The target is a lamin tail-like protein from Thermomonosporaceae, or possibly one domain of it, with the sequence: MGMTRTVVAGLAGAAALTVMAAEPASAASSTVKLYKVVYDPSGTDTHANSQIDREYVVLKNGGKKTVKLAGWTVRDTKKHVYTFGSFSIKAGKYVYIHTGRGTDTSTNVYQNRGWYVWNNTADKVSLRTSAGTTVDTCQWKHNSPGHVSC

The starting design is a 92-residue minibinder: SKKKFKKFKNLNDFFDAAMRYFAAIFDKNGVKLPKNFRPEPDKDDGDVTEADVKKLIDKLKKHVKGHPELVKLLDKIKKNPDAFVKFIQAHQ

The site consists mostly of target loops. The binder's first helix lies against target His47 and the stretch from Arg113 to Trp115. The binder loop that follows runs past target Trp115, Val117 and Asn119 toward Lys79 and His80, while its own Lys35 forms a salt bridge with target Glu55. All structures and outcomes here are computed predictions, not laboratory measurements.

The first variant, with R20N in the first helix and D44E in the loop, is likely a far poorer binder than the starting design. Binder Arg20 originally rests against target Gly114 and the like-charged Arg101, and the backbone of binder Asp44 hydrogen-bonds to target Lys79. The variant cannot be placed reliably on the target, so contacts do not explain the loss. The starting design is retained.

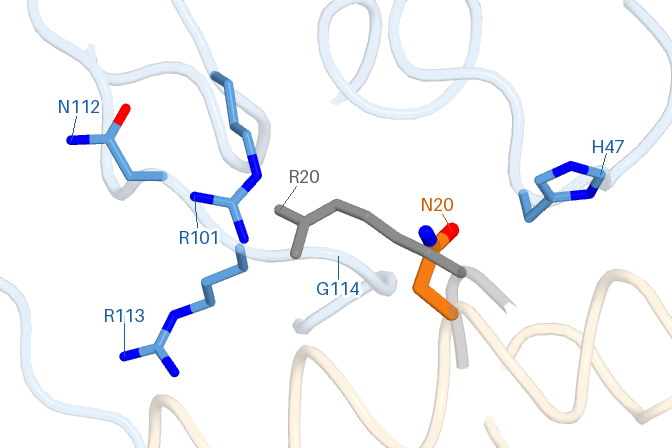
R20N near target His47, Arg101 and Gly114, with the old side chain in gray, the new one in orange and target residues in blue. Here and below, any dashes link polar atoms that lie close in one sampled model; a bond that most other predictions lack is treated as absent in the text.

There is reason to expect that the loop substitutions K35V and F37L make binding much weaker. Besides pairing with target Glu55, binder Lys35 hydrogen-bonds to the backbone of target Tyr39, and the backbones of both binder residues bond to target Trp115. No dependable complex emerges for the variant, which is discarded. Valine lacks lysine's reach and charge, a plausible cause, although F37L may contribute.

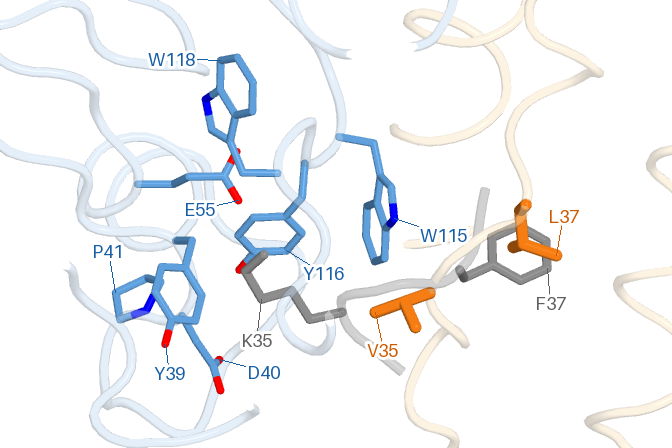
K35V and F37L, overlaid on the earlier design's pose, with target Tyr39, Glu55, Trp115 and Tyr116.

The R20N and N36D substitutions together are predicted to enhance affinity greatly. Binder Asn20 hydrogen-bonds to the backbones of target His47 and Gly114, and no longer places a positive charge beside target Arg101. In the binder loop, Asn36 only grazes target Asn119, whereas Asp36 lies against target Asn119 and Asn120 and bonds to the latter's backbone. Both are carried forward. Since R20N also appears in the first variant, its value seems to depend on the accompanying substitution.

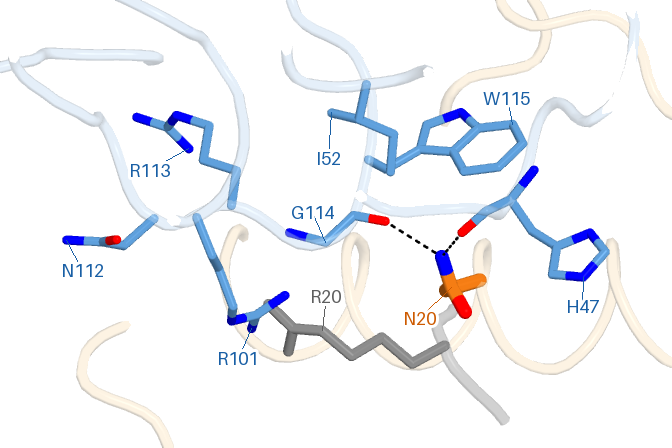
R20N among target His47, Arg101, Gly114 and Trp115.

Adding P34S and K43E to the loop likely gives a better binder than the best design so far. Binder residue 34 only brushes target Trp115, as either proline or serine, and residue 43 has no lasting target contact in either form. The contacts do not explain the gain, though loop flexibility or overall charge may matter. Both substitutions are kept.

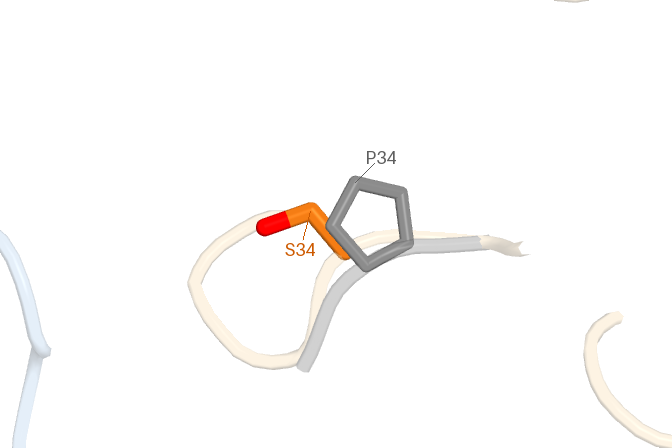
P34S in the binder loop, with no target residue near enough to be drawn.

D27E in the first helix and R38H in the loop can be expected to strengthen binding. Binder Glu27 keeps aspartate's hydrogen bond to target His47, adds one to that residue's backbone and packs against target Thr46, probably thanks to its extra methylene. Binder His38 gives up arginine's salt bridge with target Asp76 and its bond to the Val117 backbone, but still engages target His80 and Asn119. The pair is adopted, with the share of each unresolved.

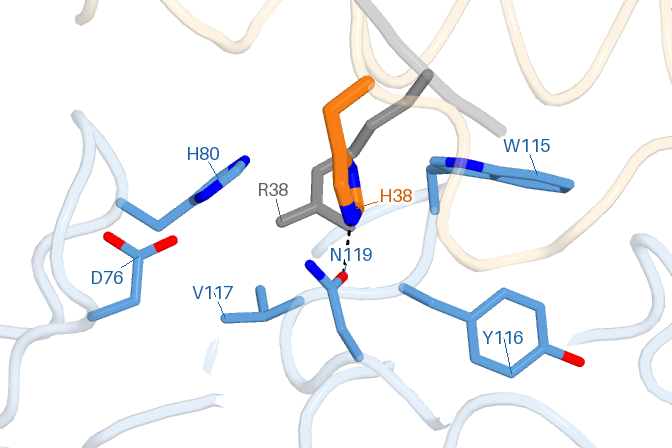
R38H beside target Asp76, His80, Val117 and Asn119.

The A24G and E40D substitutions are predicted to be roughly neutral for affinity. Losing the methyl group at binder helix position 24 removes most of its contact with target His47. In the binder loop, Glu40 scarcely reaches target Lys78, whereas Asp40 hydrogen-bonds to target His80. These changes may offset each other or may both be minor, and neither is retained.

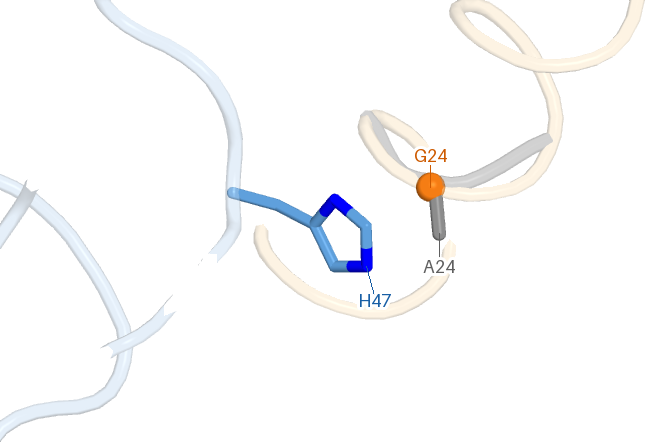
A24G next to target His47.

With M19L, A24G, P41V and A51D, the design is likely a better binder than the best so far. Binder Leu19 covers target Trp115 as methionine does, and Gly24 again hardly meets target His47. In the binder loop, Val41 packs against target Lys79, replacing a backbone hydrogen bond from Pro41, while position 51 in the second helix has no stable target contact. Binder Asn12 also gains a bond to the backbone of target Lys78. Improved nonpolar packing is one possible reason, but no substitution is isolated, and all four go forward.

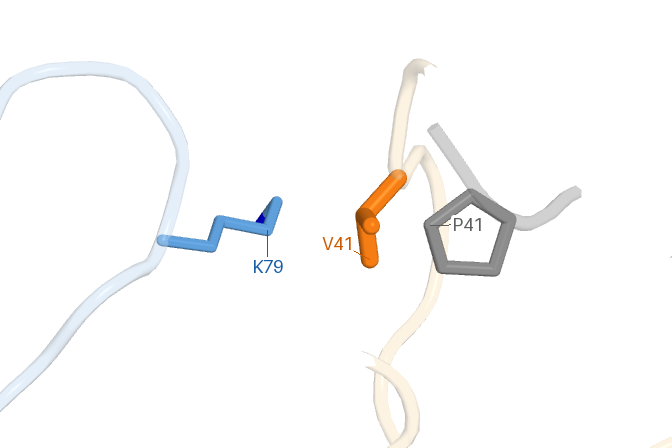
P41V next to target Lys79.

There is reason to expect that A23S in the first helix and D36T in the loop make binding much weaker. Binder Ser23 still lies against target Trp115, but brings a hydroxyl to an aromatic surface. Binder Asp36 by now hydrogen-bonds to target Thr121 and the backbones of Asn120 and Thr121, whereas Thr36 merely touches target Asn119. Binder His38 also loses its bond to Asn119. Disruption of this polar network probably contributes, and the variant is dropped.

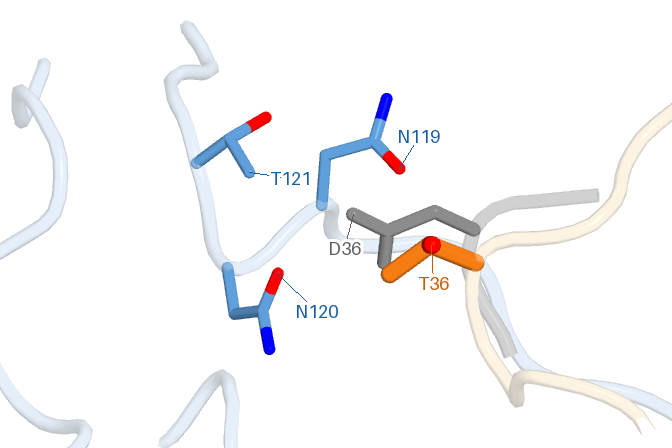
D36T with target Asn119, Asn120 and Thr121.

The N12Q and E27N substitutions, both in the first helix, are predicted to reduce affinity. Binder Asn12 hydrogen-bonds to the backbones of target Lys78 and Lys79, while the longer Gln12 bonds to target His80 instead. Binder Asn27, shorter than glutamate and uncharged, loses hold of target Thr46 and His47. Either change could loosen the helix's attachment, and neither is kept.

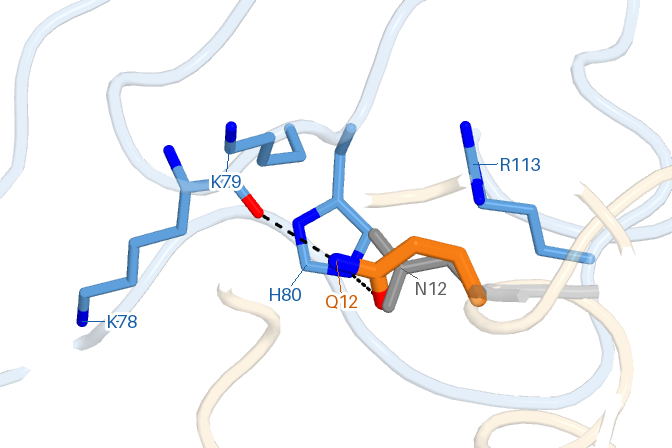
N12Q near target Lys78, Lys79, His80 and Arg113.

D44E and A83G leave the binder likely on par with the best design so far. In the binder loop, Glu44 rests against target Lys79, which Asp44 only skims, and position 83 in the fourth helix has no persistent target contact. The added packing apparently counts for little, and the pair is not adopted.

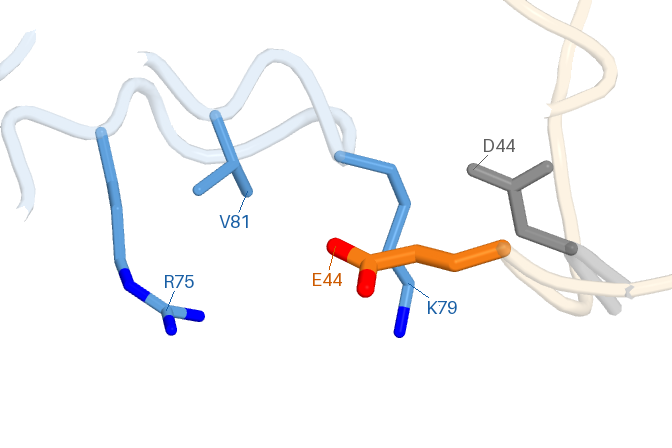
D44E near target Arg75, Lys79 and Val81.

L19K, E27K, S34D and F37M together are expected to make binding far weaker. The variant has no trustworthy placement, so only the former contacts offer guidance. L19K puts a charge where binder leucine covers target Trp115, and E27K removes the carboxylate that engages target His47. Both are plausible liabilities, but the two loop substitutions also lie near target Trp115 and may share responsibility. All four are set aside.

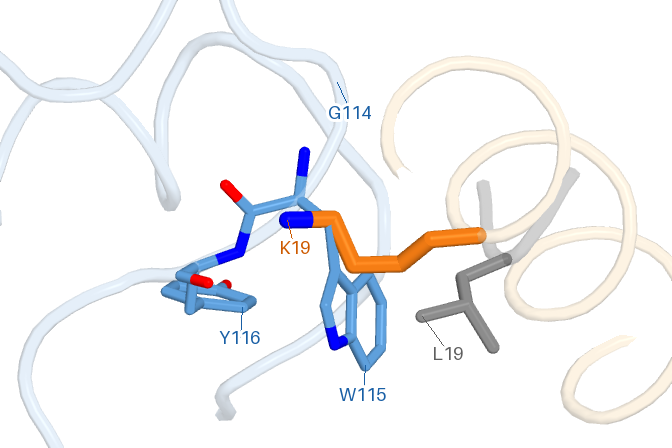
L19K, overlaid on the earlier design's pose, with target Gly114, Trp115 and Tyr116.

The E27D, S34P, H38R and V41A substitutions lower the predicted affinity. Binder Asp27 still bonds to target His47 but misses its backbone and sits near the like-charged target Asp45. Binder Ala41 loses valine's contact with target Lys79, and binder Pro34 is as peripheral as serine. Binder Arg38 gains bonds to the backbones of target Tyr116 and Val117, apparently too little to compensate. The best design so far stands.

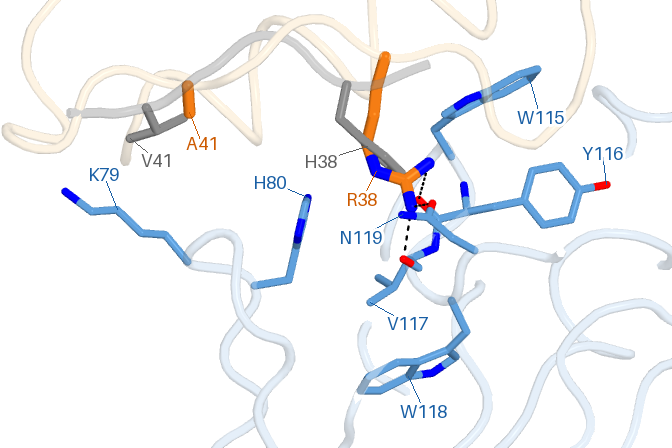
H38R and V41A with target Lys79, His80, Tyr116, Val117 and Asn119.

The variant carrying E27R and L33S is likely a far poorer binder. Arginine replaces the binder's hydrogen-bond acceptor at target His47 with a bulky cation, and serine removes a loop leucine that lies against target Trp115. Either could be costly, but the modelled arrangement is too uncertain to show new contacts. Neither substitution is carried forward.

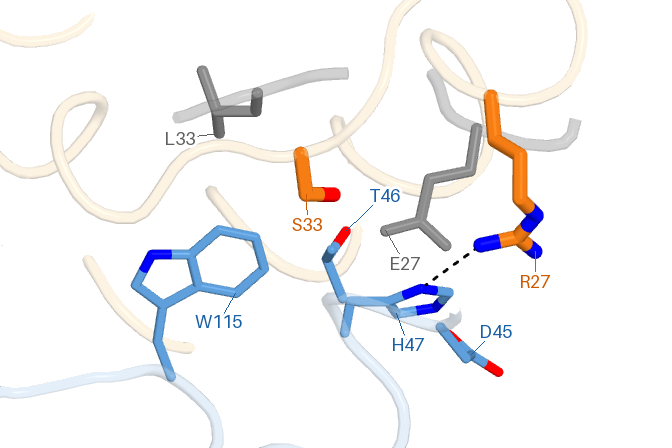
E27R and L33S with target Asp45, Thr46, His47 and Trp115.

There is reason to expect that N12Q and H38L weaken binding greatly. Binder Gln12 keeps the bond to the backbone of target Lys79 but not that of Lys78. Binder Leu38 still lies against target His80, yet its side chain cannot hydrogen-bond to target Asn119, and binder Asp36 loses its bond to the target Thr121 backbone. This suggests a need for a polar residue at binder position 38, although N12Q confounds the comparison. The variant is discarded.

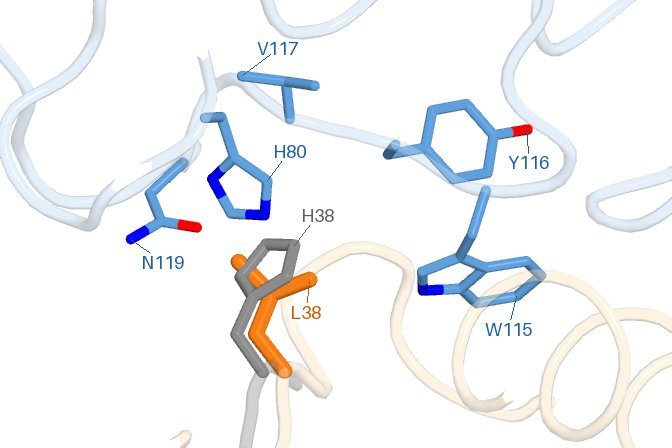
H38L beside target His80, Val117 and Asn119.

The D36N and V41A substitutions are predicted to reduce affinity. Binder Asn36 retains the bond to the target Asn120 backbone but not those to Thr121, perhaps because an amide replaces one accepting oxygen with a donor. Binder Ala41 hardly reaches target Lys79, and binder His38 and Asn12 lose their bonds to target Asn119 and Lys78, respectively. Neither substitution is kept.

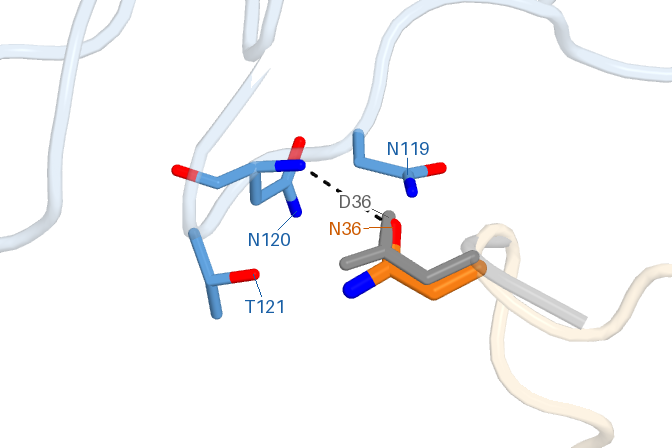
D36N with target Asn119, Asn120 and Thr121.

The best design overall comes from the seventh variant and is predicted to bind far better than the start, with a confidently modelled interface. It carries M19L, R20N, A24G, D27E, P34S, N36D, R38H, P41V, K43E and A51D: SKKKFKKFKNLNDFFDAALNYFAGIFEKNGVKLSKDFHPEVDEDDGDVTEDDVKKLIDKLKKHVKGHPELVKLLDKIKKNPDAFVKFIQAHQ

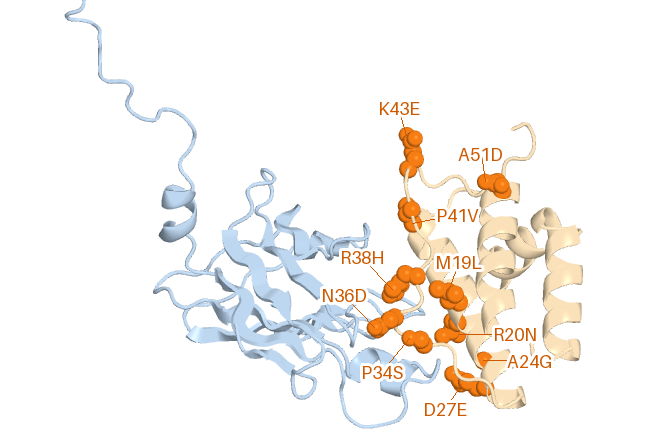
The final complex, with the target in pale blue, the binder in pale orange and side chains that differ from the start as orange spheres.

The predictions favor a binder that covers target Trp115 with nonpolar side chains, here Leu19, Ala23 and Leu33, and surrounds them with polar groups that reach the target's loop backbones. In the binder's first helix, they favor Asn12 at target Lys78 and Lys79, Asn20 at target His47 and Gly114, and Glu27 at target Thr46 and His47, while binder Asp13 and Asp16 pair with target Arg113. In the binder loop, they favor Lys35 opposite target Glu55, Asp36 at target Asn120 and Thr121, a hydrogen-bonding residue such as His38 at target Asn119, and Val41 against target Lys79.

Predicted binding falls in variants that shorten binder Glu27 or reverse its charge, lengthen Asn12, remove the charge from Lys35 or Asp36, make position 38 nonpolar, trim Val41, or put polar groups at positions 19, 23 or 33. Because every variant combines substitutions, these preferences for individual positions remain inferences.